# Notebook: a nanobody against a MarR family transcriptional regulator

The target was a DNA-binding MarR family transcriptional regulator from Luteimicrobium subarcticum; the sequence used may be one domain of it. The binder was a nanobody. Every structure and every verdict below came from computation, and no laboratory measurement stands behind them.

Target sequence: MQDAVERTDVSSAPPVASAVAAARLARTVHRVDTLLDDRFRMVTHGGLTRRHWQLLTVLVDGVSDAETTTGVLRGYEPELADLVRRGWVVEDAGLRVTVEGSARYQEAIDEVVASREAAVDGIGADELAVAVDVLRRIAANLEK

Starting binder sequence: EVQLVESGGGLVQAGGSLRLSCVASGIIFVLHAFAWYRQPPGNERDWVATIDQFSSVEADSVKGRFTVSRDNAKNTLYLQMNSLEPEDTATYYCWDDDDEIWGQGTLVTVSS

Backbone model:
């Protein structure tokens, strides 16, 4: 009788190697997050925040439900005041985005798209999807 | 209540086309990013496509055959699937990236 063929002996990775990999991941994630945030602020001009752009998106692309719009505005009072001060939004029988506001919004969209394309240049969409999935799995482990 | 409801799945012959819909409620749809995933029988859930307010991207395995899109006025996410192959047989799920919730899925079966 020939010797039994061993199925692959699943060796656990040394705990130290896995811990080193996790530490490298944490540092890399932090750096990428910081760089992405800095880039978003740079391309959206003048220090406007993601919350400013969310408010403009809702006003431009139209939530038609007054109750939903009121809920969004309740959380965004400082951002709304800033957009009004800039002349991008007017309060005239309701909130409306001005011609200048619409133009600035479109410029910001175009710049965000270009910036994202540059950030992932040379990196395939499937590679990015795997990276996101791995991070989601790590987050799930940490939430246990 | 955030809810995602997929529809449009069914039986289709290889080479055919199908359009899946995912209707979202309880959210400010225009502000959310969404994705399509699929789970072939007996396999893990695989990413198919992602779309947000700025751009969209499809997985290499379906690029040129599948297109993700959205209609913000209808709070609806779409997946247009053309040139279907038996390997595309799966339960298709929509995913709200911002709320981290899944729809219930719609079954697509592609026969040879």

Residues were numbered sequentially along each chain, not by an antibody scheme.

## The starting pose

The modelled nanobody sat mainly against helices of the target. From CDR1, Ile28 rested on target Val72, while Val30 and Leu31 covered Thr57 and Val58, with Val30 also reaching Asp61 and Leu31 reaching Gln54. From CDR2, Asp52 formed a salt bridge with target Arg116, and Phe54 lay against Ile109, Val112 and Arg116. From CDR3, Trp95 lay against target Arg136, and Asp97 formed a salt bridge with it. Framework residues filled in the rest: Tyr37 hydrogen-bonded to Arg136, Asn72 to Asp61, and Trp47 covered Ala125 and Ala129. The backbone of Asp60 hydrogen-bonded to Asp126, although the two acidic side chains were close together. This design was the first parent.

## The tip of CDR2, near Arg116

The first candidate carried two substitutions, Val30Ala in CDR1 and Phe54Tyr in CDR2. In the parent, Val30 touched target Thr57, Val58 and Asp61, and Phe54 touched Ile109, Val112 and Arg116. The pair performed on par with the parent in silico, so neither was carried forward. Ala30 kept only Val58, and Tyr54 kept Ile109 and Val112 but not Arg116. The pose also shifted, and binder Glu100 gained a salt bridge with Arg136, which may have offset the lost contacts.

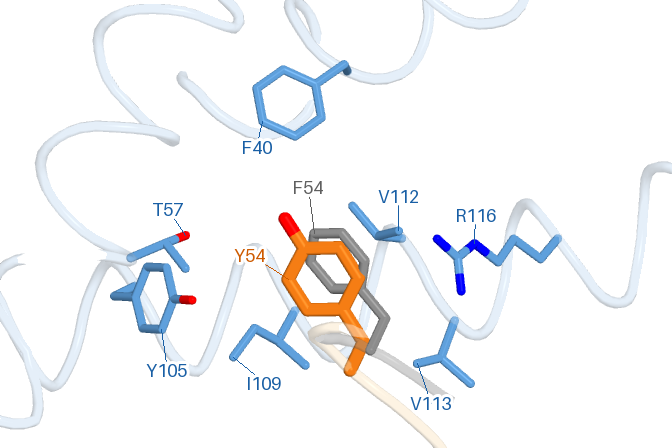
Close-up of Phe54Tyr beside target residues including Ile109, Val112 and Arg116, with the old side chain in gray, the new one in orange and the target's residues in blue. In every panel, a dashed line is a polar contact in that particular model; the text follows the consensus of the predictions, so the two can differ.

The next candidate was Ser55Gln, also in CDR2. Ser55 had made only a glancing contact with target Arg116. The substitution outperformed the parent in silico and became the new parent. Gln55 lay against Val113 and hydrogen-bonded to Arg116. A plausible reason is that the longer, still polar side chain could serve both neighbors.

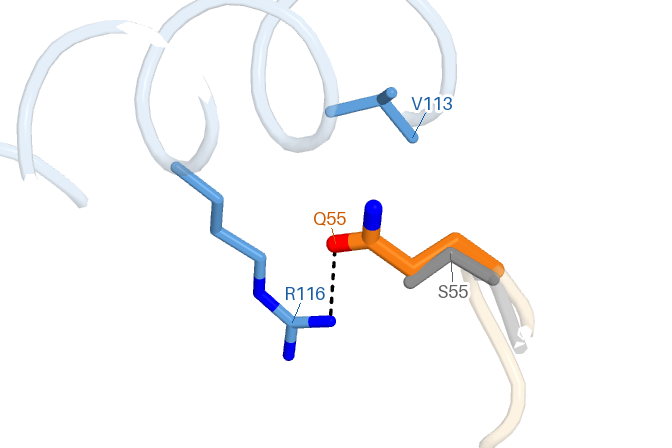
Close-up of Ser55Gln beside target residues Val113 and Arg116.

Asp52Glu followed, at the CDR2 residue holding a salt bridge with target Arg116. It was predicted to impair binding, and Asp52 stayed. Glu52 still made the salt bridge, but its surroundings changed: Gln55 hydrogen-bonded to Glu117 instead of Arg116, Phe54 exchanged Val112 for Val113, and Asn72 lost its hydrogen bond to Asp61. The charge was the same, so the extra length probably disturbed the neighbors.

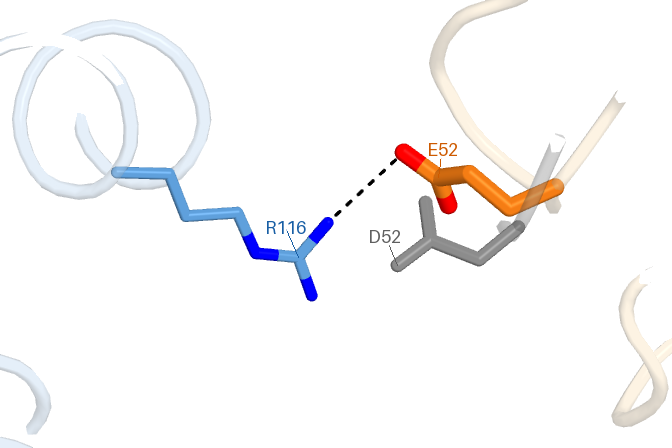
Close-up of Asp52Glu beside target residue Arg116.

In Gln53Asn, the parent's CDR2 side chain had hydrogen-bonded to target Thr57. The candidate came out level with the parent, which was kept. Asn53 gave up that hydrogen bond for light contacts with Thr57, Tyr105 and Ile109. The bond therefore seemed to contribute little to the prediction.

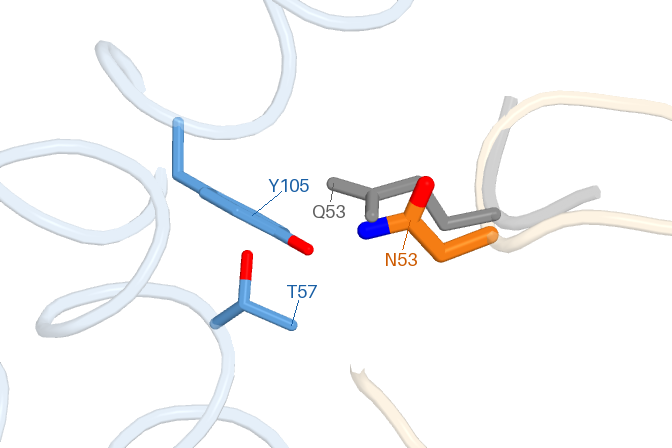
Close-up of Gln53Asn beside target residues Thr57 and Tyr105.

## The CDR3 edge, near Arg136

Glu100Leu replaced an acidic CDR3 residue that just reached target Arg136. The candidate scored below the parent and was not kept. Leu100 had no lasting contact with the target, and Asn72 lost its hydrogen bond to Asp61. Removing a negative charge near a positively charged arginine is a likely part of the explanation.

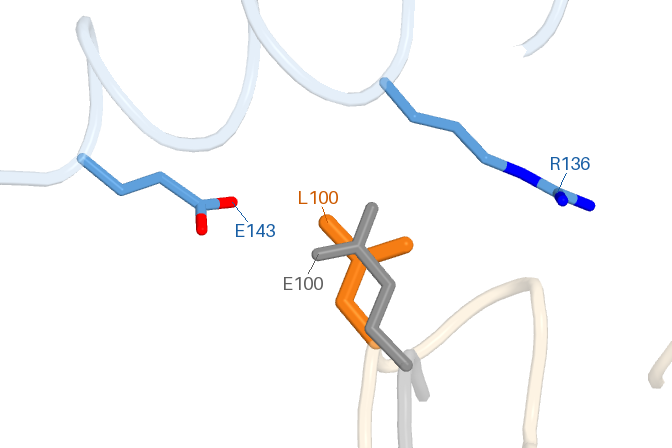
Close-up of Glu100Leu beside target residues Arg136 and Glu143.

## CDR1 and CDR2 across the helices

Ile28Leu changed the CDR1 residue resting on target Val72. It underperformed the parent in silico, so Ile28 remained. Leu28 still touched Val72, and the contacts did not explain the drop. The two side chains are equally greasy and differ only in branching, so a subtle difference in fit is possible.

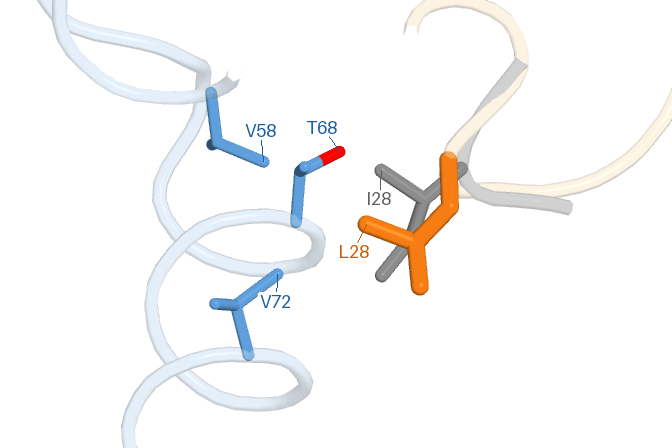
Close-up of Ile28Leu beside target residues Val58, Thr68 and Val72.

The next candidate combined Leu31Ala in CDR1 with Val57Ala in CDR2. Leu31 had covered target Gln54, Thr57 and Val58, while Val57 only grazed Ala125. Together they scored about even with the parent, and neither was adopted. Ala31 kept just a slight contact with Gln54, and Ala57 still grazed Ala125. Meanwhile, Asp60 gained contact with Asp126, including a hydrogen bond from its backbone. That gain may have balanced the loss around Leu31, though the separate effects are unknown.

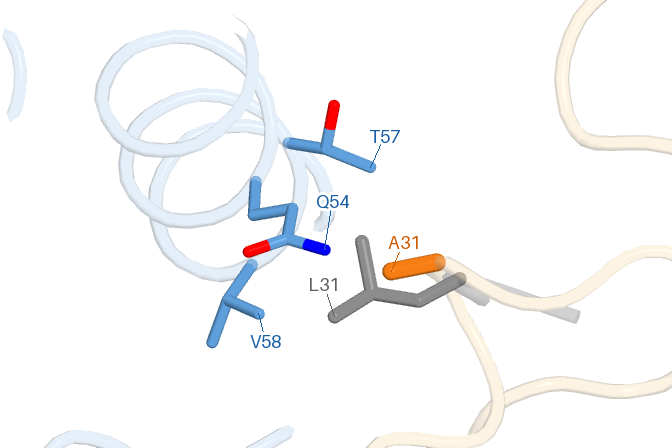
Close-up of Leu31Ala beside target residues Gln54, Thr57 and Val58.

Gln55Val returned to the CDR2 residue that touched target Val113 and hydrogen-bonded to Arg116. The candidate was predicted to impair binding, and Gln55 was retained. Val55 kept the contact with Val113 but had no hydrogen bond to Arg116. Valine's side chain cannot form one, which probably mattered even though Phe54 gained contact with Val113 and Glu100 a salt bridge with Arg136.

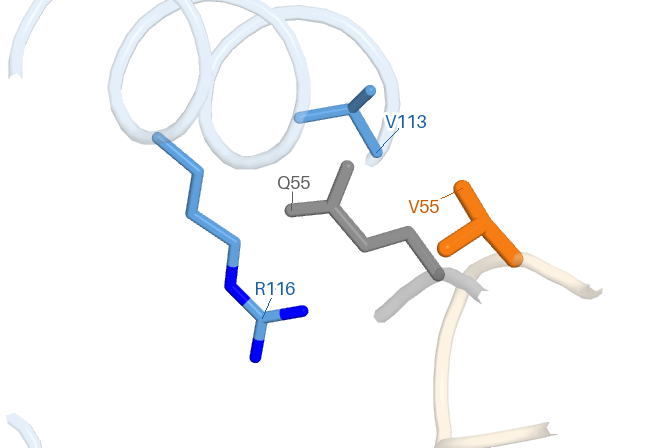
Close-up of Gln55Val beside target residues Val113 and Arg116.

Ile28Met tested another hydrophobic side chain against target Val72. It scored below the parent, leaving Ile28 in place. Met28 also stayed on Val72, while neighboring Val30 lost its contact with Thr57. Methionine is more flexible than isoleucine, which may have made for a looser fit.

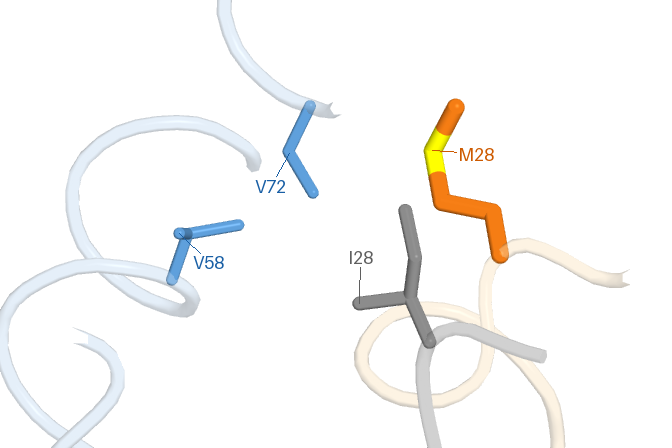
Close-up of Ile28Met beside target residues Val58 and Val72.

Another candidate paired Gln53Leu with Gln55Ser, both in CDR2. Gln53 had hydrogen-bonded to target Thr57, and Gln55 had touched Val113 and hydrogen-bonded to Arg116. The pair scored far below the parent and was dropped. The model could not place this binder reliably, so there were no new contacts to interpret. Ser55 had been present in the starting design, which did have a usable pose, so serine there was not enough by itself to explain the collapse. Leu53 was never tried alone.

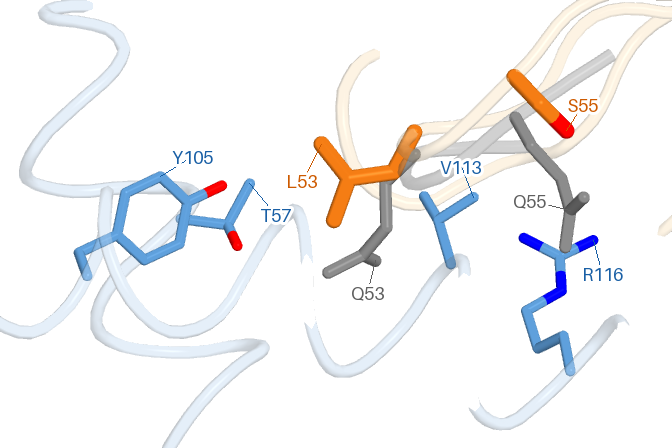
Close-up of Gln53Leu and Gln55Ser beside target residues Thr57, Tyr105, Val113 and Arg116.

## The aromatic and hydrophobic contacts of CDR1 and CDR2

Val30Arg placed a long, positively charged side chain in CDR1, where Val30 had touched target Thr57, Val58 and Asp61. It underperformed the parent in silico, and Val30 stayed. Arg30 still lay against Thr57 and Val58, and its side chain hydrogen-bonded to the backbone of Val58. No salt bridge with nearby Asp61 appeared. The added hydrogen bond may not have repaid the cost of burying a charge.

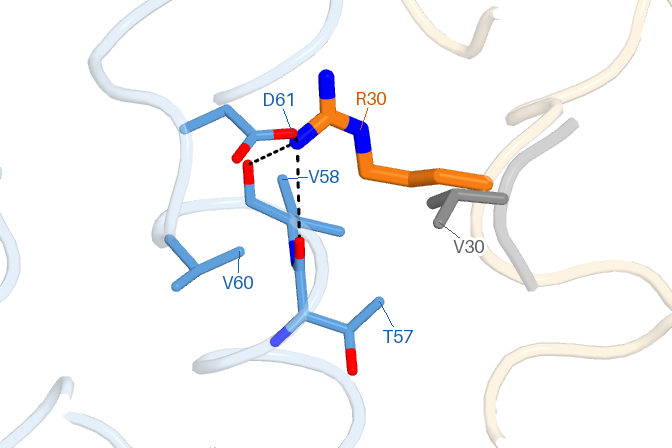
Close-up of Val30Arg beside target residues Thr57, Val58, Val60 and Asp61.

Phe54Trp enlarged the CDR2 aromatic that sat against target Ile109, Val112 and Arg116. This candidate was predicted to improve binding, and it became the parent. Trp54 kept all three contacts and added a hydrogen bond to Tyr105. Asp60 also regained its contact with Asp126, backbone hydrogen bond included, whereas Val30 lost Thr57. Tryptophan's larger aromatic surface, with a polar group able to hydrogen-bond, suits this mixed site.

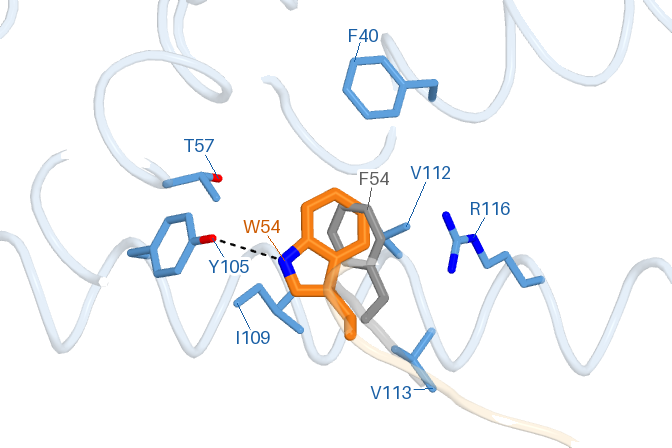
Close-up of Phe54Trp beside target residues including Tyr105, Ile109, Val112 and Arg116.

Leu31Pro altered the CDR1 residue covering target Gln54, Thr57 and Val58. It scored far below the parent and was rejected. Pro31 touched only Gln54, the pose shifted, Val30 lost Asp61, and Trp54 lost its hydrogen bond to Tyr105. Proline's rigid ring restricts the backbone, which probably unsettled the loop.

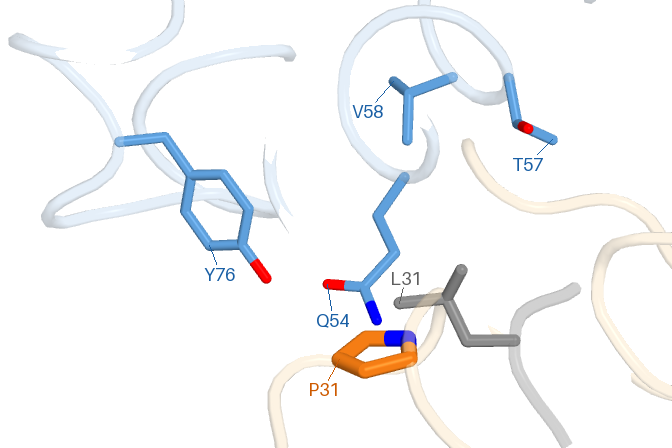
Close-up of Leu31Pro beside target residues Gln54, Thr57, Val58 and Tyr76.

Gln55His put an aromatic, polar side chain where Gln55 had touched target Val113 and hydrogen-bonded to Arg116. It was predicted to impair binding, so Gln55 remained. His55 held on to Val113 but lost the hydrogen bond to Arg116. As with valine, losing that bond is the likely reason.

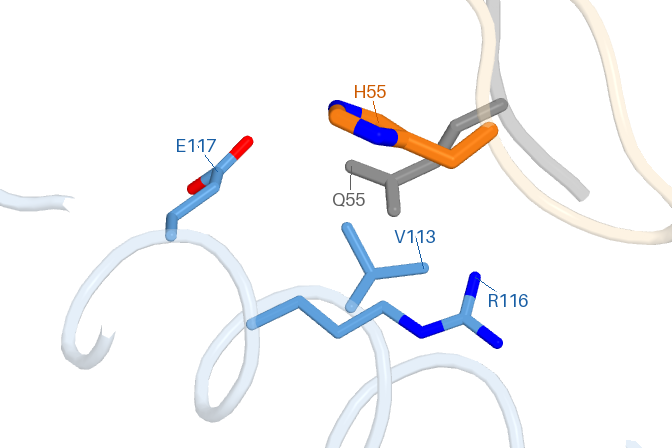
Close-up of Gln55His beside target residues Val113, Arg116 and Glu117.

## From the end of CDR2 to CDR3

The next candidate joined Ala59Gly in CDR2 with Trp95Phe in CDR3. Ala59 had brushed target Asp126, and Trp95 had lain against Arg136. The pair scored above the parent, and both substitutions were carried forward. Gly59 still brushed Asp126 and Phe95 still lay against Arg136, so the contacts did not explain the gain. Nor could it be assigned to either substitution.

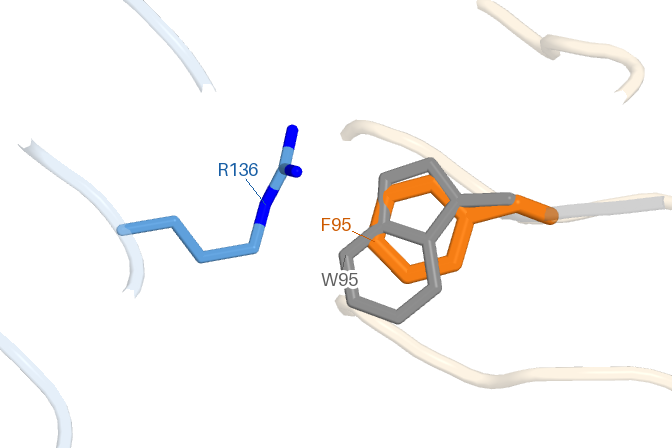
Close-up of Trp95Phe beside target residue Arg136.

## The finished interface

That last candidate was the overall best, predicted to be far better than the starting design. It carried Phe54Trp, Ser55Gln, Ala59Gly and Trp95Phe.

Final binder sequence: EVQLVESGGGLVQAGGSLRLSCVASGIIFVLHAFAWYRQPPGNERDWVATIDQWQSVEGDSVKGRFTVSRDNAKNTLYLQMNSLEPEDTATYYCFDDDDEIWGQGTLVTVSS

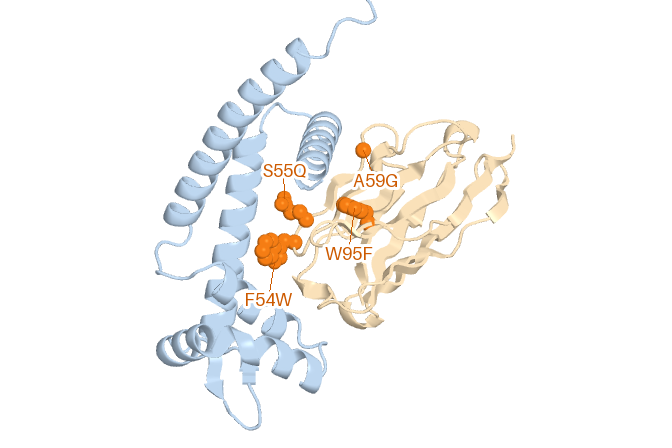
The whole final complex, with the target in pale blue, the binder in pale orange and the side chains that differ from the start shown as orange spheres.

## What this target wants from a binder

The predictions favored a CDR2 built around target Arg116. Position 52 called for a negative charge, with aspartate preferred to the longer glutamate. Position 54 favored a large aromatic: tryptophan beat phenylalanine, while tyrosine was neutral alongside Val30Ala. Position 55 favored glutamine, which could both touch Val113 and hydrogen-bond to Arg116; serine, valine and histidine all ranked lower, though serine's second test also included Gln53Leu. Position 53 tolerated asparagine, but leucine there remains a risk that was not isolated.

In CDR1, isoleucine was preferred at position 28 over leucine and methionine, for reasons the contacts left unclear. Position 30 favored small and hydrophobic over arginine; alanine was neutral, but only alongside Phe54Tyr. At position 31, proline is the one to avoid, while alanine was tolerated together with Val57Ala.

Near target Arg136, the predictions favored glutamate over leucine at position 100 and an aromatic at position 95. Phenylalanine may suit position 95 better than tryptophan, but it was tested only with Ala59Gly. Asp97 and Tyr37 also held Arg136 in the final model, but neither was varied, so their importance is an inference from contacts alone.